Interviewer: The target is ubiquitin-related modifier 1, with this sequence: MNIELQFSGGMELLFDGQRSIKVVLPSNVTTMRDLIAHTKDHYLKERPELFVQGDSVRPGILVLINDADWELEGELEYELAEKDVIVFISTLHGG

The starting design is an 84-residue minibinder: DGEEERERERYLAEMKRELVELTREILADDSLSDEEKARLIRRARAEAFAELDDDDIRVLARRVGPEFEELKARYRARIEAVRQ

Computed backbone of the complex, before any changes:
């Protein structure tokens, strides 16, 4: 499954400065919960506490799914679709 | 009853559609920093959700379609006020 991850607001600094990563997901990654874990395990370069908390993103990170706030799509339970664009936006203060 | 529930679903669908449109406009505005974009999107969401309960949010999460274009202007004015 092909999706795009986008990072901004300082979030890209945790991903080697990449503002966009095009990803081919394995078949066992089907939800946003799975995607967050996958992104942490395969693309996050440093400081995981600034990206994840528990099985979700750190509070304060804005998550958009195809330009919709993920609260409008079911958050962790959203089922990923081909060519989804997932955006993580944070303002990293003091960092 | 079913009529009241159907009217509420139309309201929520329109609000979801307007939030997506506003989010796209904010993201496309090159005069805004990433921090300003995030703040405006969070504010627009908070304003829209201030009048909703948890059941309403679950309805929105089911991707209620954008069938009710005619209510768009009412909610756009509220969202535009947040940007000012």
């Amino acid at each position: 499954m092909n999706i795009e991850l986008q990072f901004s607001g300082g979030m890209e600094l945790l991903f080697d400065g990449q503002r966009s990563i095009k990803v081919v997901l394995p078949s066992n990654v089907t939800t946003m919960r799975d995607l967050i874990a996958h992104t942490k395990d395969h693309y996050l370069k440093e400081r995981p506490e600034l990206f994840v908390q528990g099985d979700s993103v750190r509070p304060g990170i804005l998550v958009l799914i195809n330009d919709a706030d993920w609260e409008l799509e079911g958050e962790l339970e959203y089922e990923l679709a081909e060519k989804d664009v997932i955006v993580f936006i944070s303002t990293l203060h003091g960092g | 009853d079913g009529e009241e529930e159907r009217e509420r679903e139309r309201y929520l669908a329109e609000m979801k559609r307007e939030l997506v449109e506003l989010t796209r406009e904010i993201l496309a505005d090159d005069s805004l920093s990433d921090e300003e974009k995030a703040r405006l999107i969070r504010r627009a969401r908070a304003e829209a959700f201030a009048e909703l309960d948890d059941d309403d949010i679950r309805v929105l999460a089911r991707r209620v379609g954008p069938e009710f274009e005619e209510l768009k202007a009412r909610y756009r004015a509220r969202i535009e006020a947040v940007r000012q």

What does the site look like?

Designer: It combines an acidic stretch of the target, including D67, D69, E71, E73 and E75, with the hydrophobic L62, L64 and I89 on strands and L72 on a helix. Target S8, G9, E12 and R19 offer a further polar patch. All structures and binding effects here are computed predictions, and none should be taken as measured.

Interviewer: Each variant builds on the best design so far, initially the start, which cannot be placed on the target with confidence. Do you estimate that K16R in binder helix 1, with V64F in helix 3, strengthens, weakens or preserves binding?

Designer: Weakens, by this estimate. Both side chains grow while keeping their general character, but the placement stays uncertain, so contacts cannot explain the result.

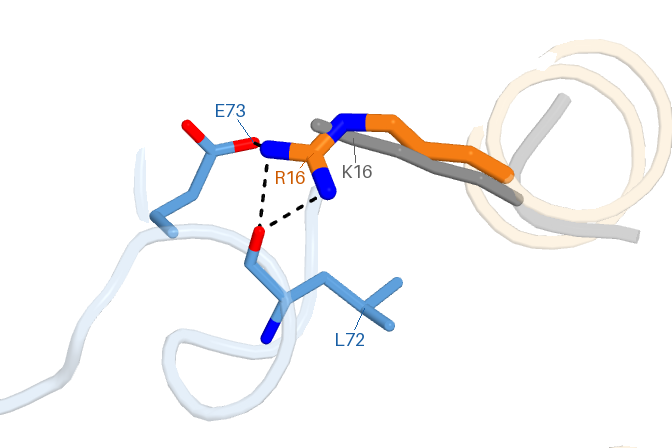
K16R near target L72 and E73, with the old side chain gray, the new one orange and target residues blue. Here and below, any dashes link polar atoms that lie close in one sampled model; the text counts only contacts that most of the models share.

Interviewer: Briefly: R24E in helix 1 plus R45M in helix 2, and binding?

Designer: The pair is predicted to impair it. Removing positive charge may suit an acidic site poorly, though there is no reliable pose to support that inference.

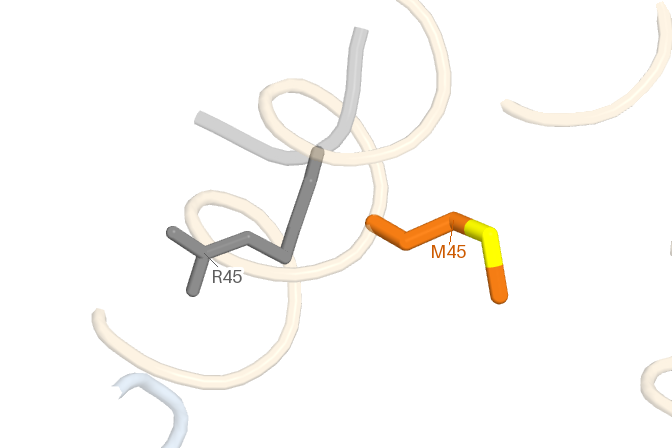
R45M, with the old binder laid onto the new pose and no target residue close enough to draw.

Interviewer: Sort V20R in helix 1 with D34E in helix 2 into one of three bins: stronger binder, weaker binder or no change.

Designer: Weaker binder, as modelled. A small hydrophobic residue becomes long and charged, and an acid lengthens. With the docking unresolved, I can blame neither.

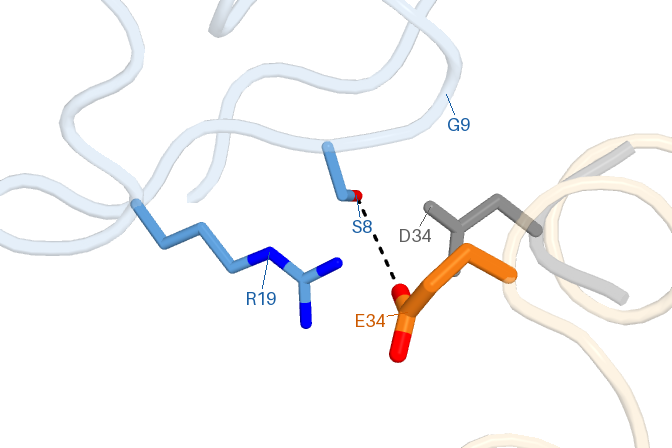
D34E with target S8, G9 and R19.

Interviewer: Would you keep or drop the design with K16H and, in helix 3, R63A?

Designer: Drop it; predicted binding suffers. The loss of positive charge may again matter, but how this binder sits is unclear.

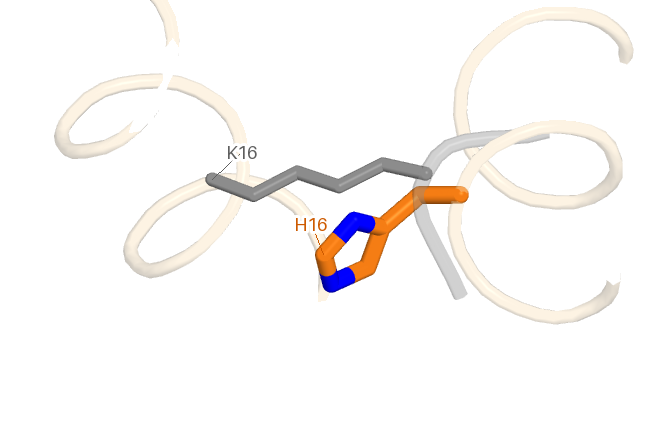
K16H, with the old binder overlaid on the new pose and no target residue within drawing range.

Interviewer: What happens to binding when helix 3 carries A61L and R63P?

Designer: It is expected to stay about level, so the start remains the best design so far. Proline often disrupts helices, but a tie between uncertain poses says little about that.

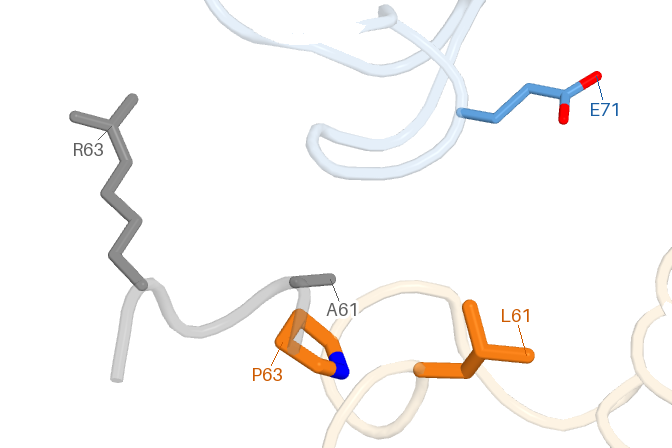
A61L and R63P with target E71, the old binder laid onto the new pose.

Interviewer: What is your best estimate for K16R paired with R45Y?

Designer: Binding weakens, by this estimate. Position 16 keeps its charge while 45 trades its charge for an aromatic ring. There are no dependable contacts to interpret.

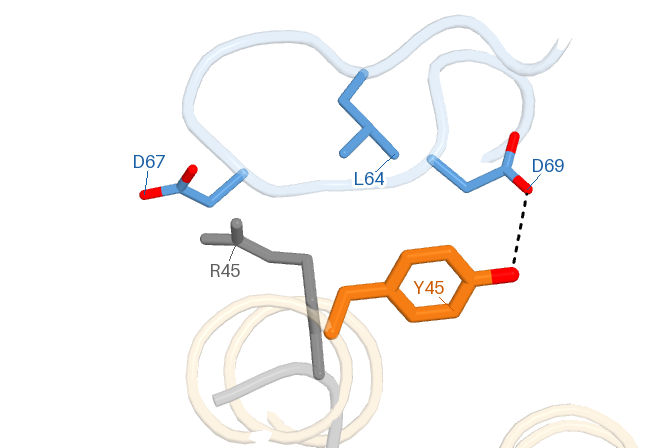
R45Y with target L64, D67 and D69, the old binder overlaid on the new pose.

Interviewer: Briefly: K16R with D34E, and binding?

Designer: They impair it, in the prediction. Both preserve charge, so size or shape may matter, though the pose is still unsettled.

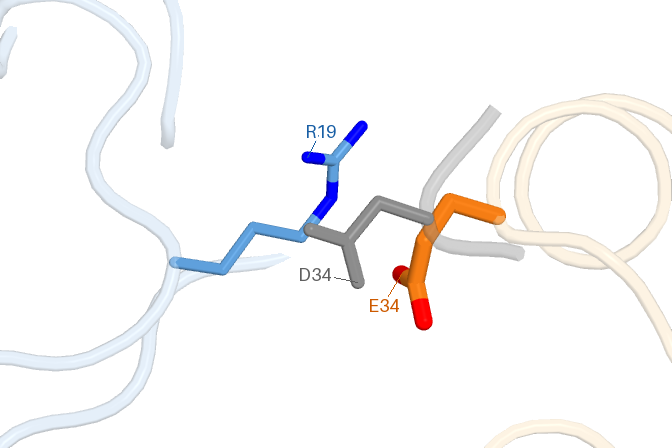
D34E with target R19, the old binder laid onto the new pose.

Interviewer: P66V replaces a proline in a binder loop. Stronger binder, weaker binder or no change?

Designer: A far stronger binder, as predicted, and it becomes the best design so far. The binder now has a defined pose, yet V66 makes no lasting contact with the target. The effect may be indirect: releasing proline's backbone constraint could let the neighbouring helices settle against the site.

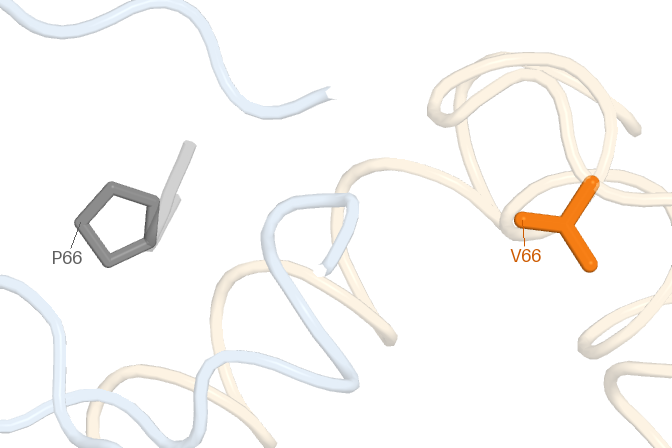
P66V, with the old binder overlaid on the new pose and no target residue near enough to show.

Interviewer: In that design, R42 in helix 2 hydrogen-bonds to the backbone of target G60 and G95 and rests against target L62. Would you keep R42A or drop it?

Designer: Drop it; computed binding suffers. Alanine holds none of those contacts, probably because it is too short to reach.

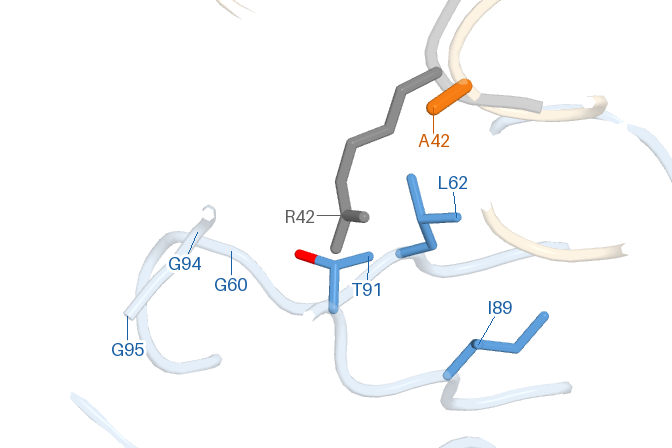
R42A with target G60, L62, I89, T91, G94 and G95.

Interviewer: Binder R24 forms a salt bridge with target D67. Binder D34 lies against target G9, hydrogen-bonds to its backbone and pairs with target R19, close to the like charge of target E12. What happens with R24N and D34Q?

Designer: Predicted binding deteriorates. N24 loses steady contact, Q34 only grazes target T91, L92 and H93, and the pose shifts. Binder R45 gains a bridge to target E71, but binder R42 leaves target G60 and L62. The original charge pairs probably help hold the binder in register.

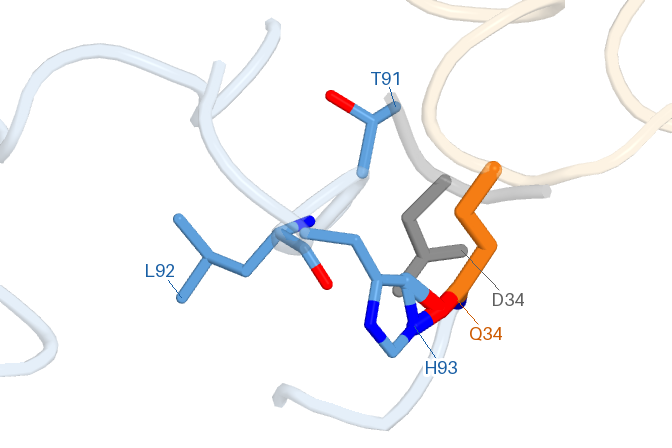
D34Q with target T91, L92 and H93, the old binder laid onto the new pose.

Interviewer: Binder V20 sits against target D67 and A68, a helical turn from binder R24 and its salt bridge. Do V20M and R24L together strengthen, weaken or preserve binding?

Designer: They weaken it greatly, by this estimate. M20 touches only target D67, L24 makes no consistent contact, and binder D34 loses its bridge to target R19. Leucine cannot pair with an acid, and methionine may fit less neatly than valine, but their effects are not separated.

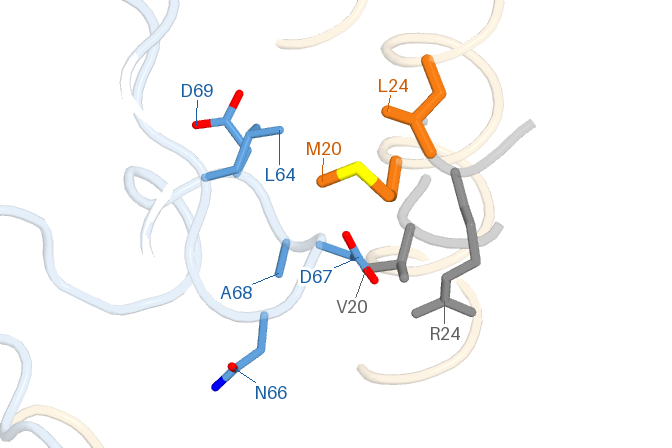
V20M and R24L with target L64, N66, D67, A68 and D69.

Interviewer: Y11 in helix 1 has no stable target contact, while Y75 in helix 4 hydrogen-bonds to the backbone of target E71. Briefly: Y11K with Y75L, and binding?

Designer: They improve it greatly, as modelled, and join P66V in the best design so far. K11 stays off the target and L75 leans on target E71. Binder R45 gains a bridge to that glutamate and binder V66 meets target G74, though binder R42 loses target L62. Added positive charge or a better fit of helix 4 could be responsible; neither substitution can take the credit alone.

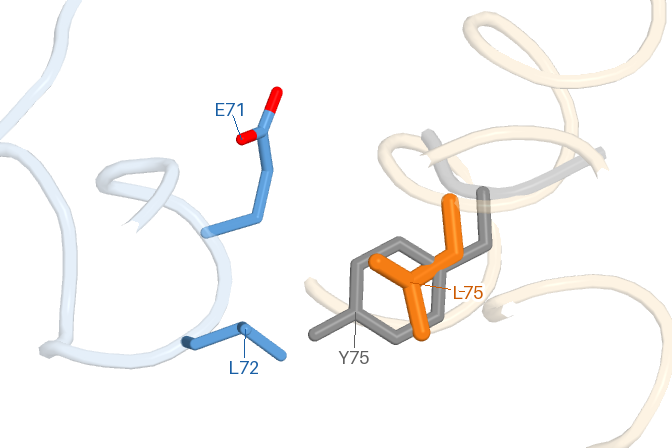
Y75L with target E71 and L72.

Interviewer: Binder D34 still engages target G9 and R19, near target E12. Which bin does D34E alone go in: stronger, weaker or no change?

Designer: A far weaker binder, by prediction. E34 keeps the same contacts, and binder R74 and R78 even gain bridges to target E77 and E75 respectively, so the contacts don't explain it. Perhaps the longer side chain holds that arrangement with more strain.

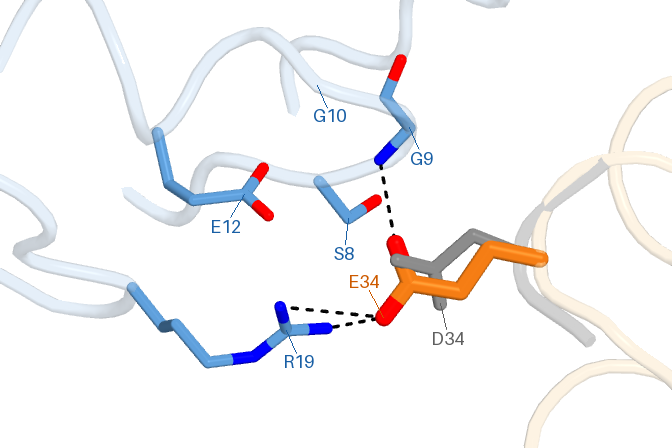
D34E with target S8, G9, G10, E12 and R19.

Interviewer: Binder R42 now hydrogen-bonds to the backbone of target G60, and binder L75 touches target E71. Would you keep or drop R42L with L75Q?

Designer: Keep it; predicted binding improves, making this the best design so far. L42 nestles against target L62, while Q75 has no persistent contact. Binder L60 and V64 take over from M15 and F49 against target L72, and binder R74 gains a bridge to target E71. Matching leucine with leucine plausibly helps, although L75Q may contribute too.

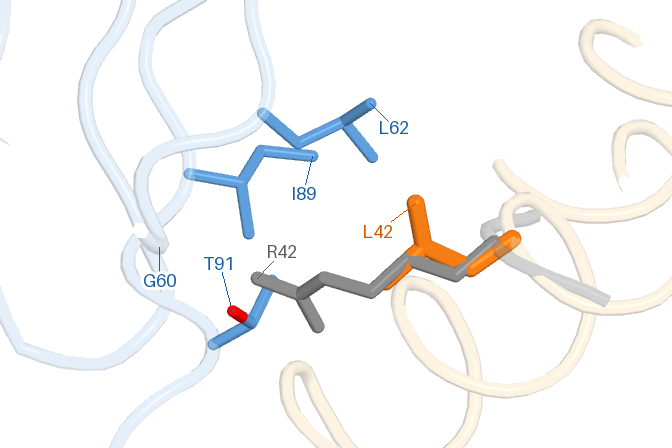
R42L with target G60, L62, I89 and T91.

Interviewer: With binder V20 against target D67 and A68, and binder L42 against target L62, what happens with V20G and L42R?

Designer: Binding is expected to deteriorate sharply. G20 only brushes target D67, while R42 touches target L62 and regains the bond to target G60. Glycine removes packing surface and tends to destabilize helices, which may compound any cost of restoring arginine.

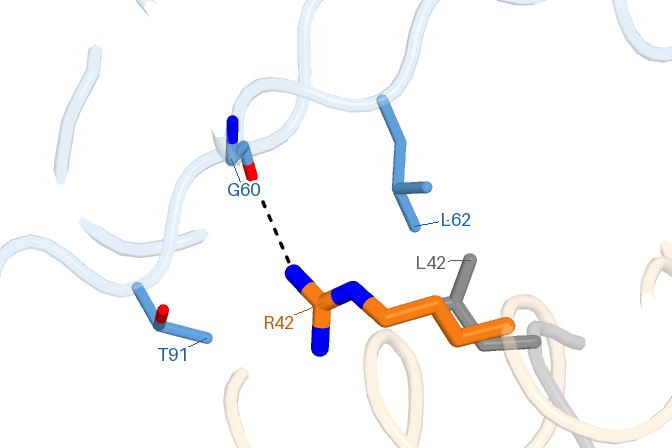
L42R with target G60, L62 and T91.

Interviewer: R74 in binder helix 4 forms salt bridges with target E71 and E75. What is your estimate for R74H?

Designer: It weakens binding greatly, by this estimate. H74 still touches target E71 and hydrogen-bonds to target E75, but the salt bridges go, and binder L60 and V64 leave target L72. Binder E70 also ends up near the like charge of target E75. Histidine, shorter and mostly neutral, probably cannot satisfy these acids as arginine does.

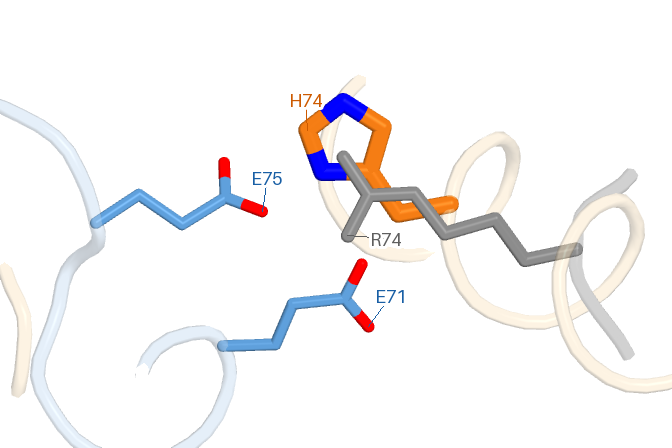
R74H with target E71 and E75.

Interviewer: In binder helix 2, E35 just skims target H93, while R45 lies along target D69 and bridges to it and to target E71. Briefly: E35A with R45W, and binding?

Designer: They are computed to impair it. A35 makes only glancing contact with target S90, T91 and H93. W45 covers target A68, D69 and L72 without any salt bridge, and binder R74 loses its bridge to target E71. Aromatic bulk seems a poor exchange for charge here, though E35A may share the blame.

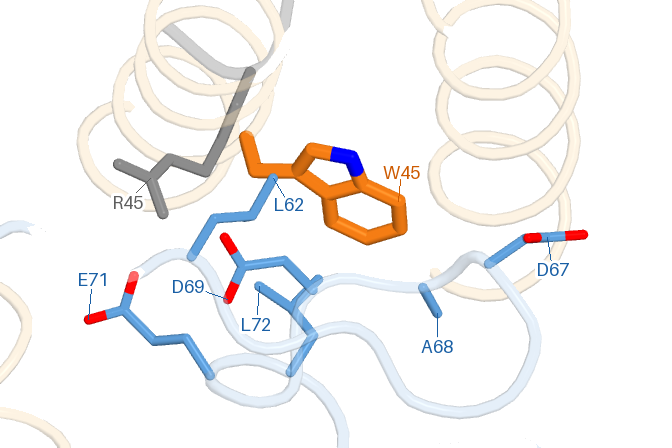
R45W with target L62, D67, A68, D69, E71 and L72.

Interviewer: Binder K16 rests on target L72 and forms a salt bridge with target E73. Sort K16S: stronger binder, weaker binder or no change?

Designer: A far weaker binder, as modelled. Serine scarcely reaches either residue, and the binder's packing around target L72 rearranges. Lysine probably suits this spot because its hydrocarbon stem meets the leucine while its charged tip meets the glutamate.

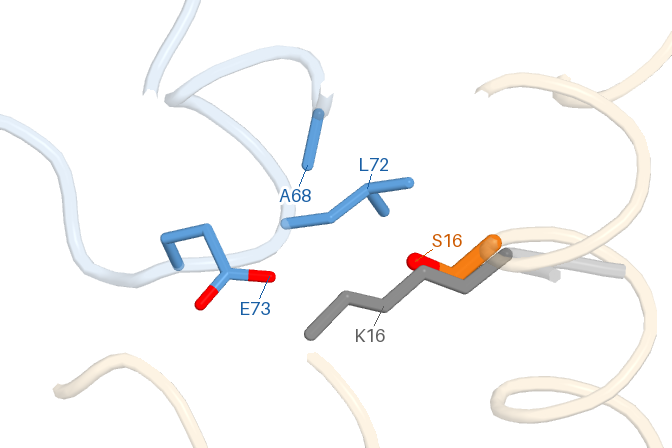
K16S with target A68, L72 and E73.

Interviewer: Which design ranks highest overall?

Designer: The one carrying Y11K, R42L, P66V and Y75Q: DGEEERERERKLAEMKRELVELTREILADDSLSDEEKARLILRARAEAFAELDDDDIRVLARRVGVEFEELKARQRARIEAVRQ

Its predicted binding is far better than the start's, and its interface is modelled with confidence.

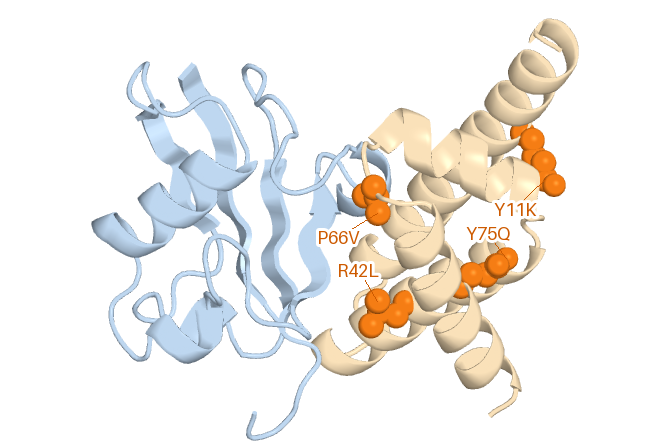
The whole final complex, target pale blue and binder pale orange, with side chains that differ from the start as orange spheres.

Interviewer: What does this target want from a binder?

Designer: The predictions favor long, positively charged side chains facing its acids: binder K16 to target E73, R24 to D67, R45 to D69 and E71, R74 to E71 and E75, and R78 to E71. Single substitutions support K16 and R74 most directly. At binder position 34 they favor a short acid, aspartate, against target G9 and R19.

They also favor close packing between those charges. Binder V20 meets target D67 and A68, with binder T23 alongside, and binder F49 meets target E71. Binder I41 and L42 cover the hydrophobic patch around target L62, while binder L60 and V64 meet target L72, whose backbone accepts a hydrogen bond from binder R63. In the binder loop, valine is strongly preferred to proline at 66.

By these predictions, avoid shrinking 16 or 42 to a tiny residue, replacing the arginine at 74 with histidine, or lengthening 34 even with its charge intact. Replacing V20, R24 or R45 also looks unfavorable, although that evidence comes only from paired substitutions.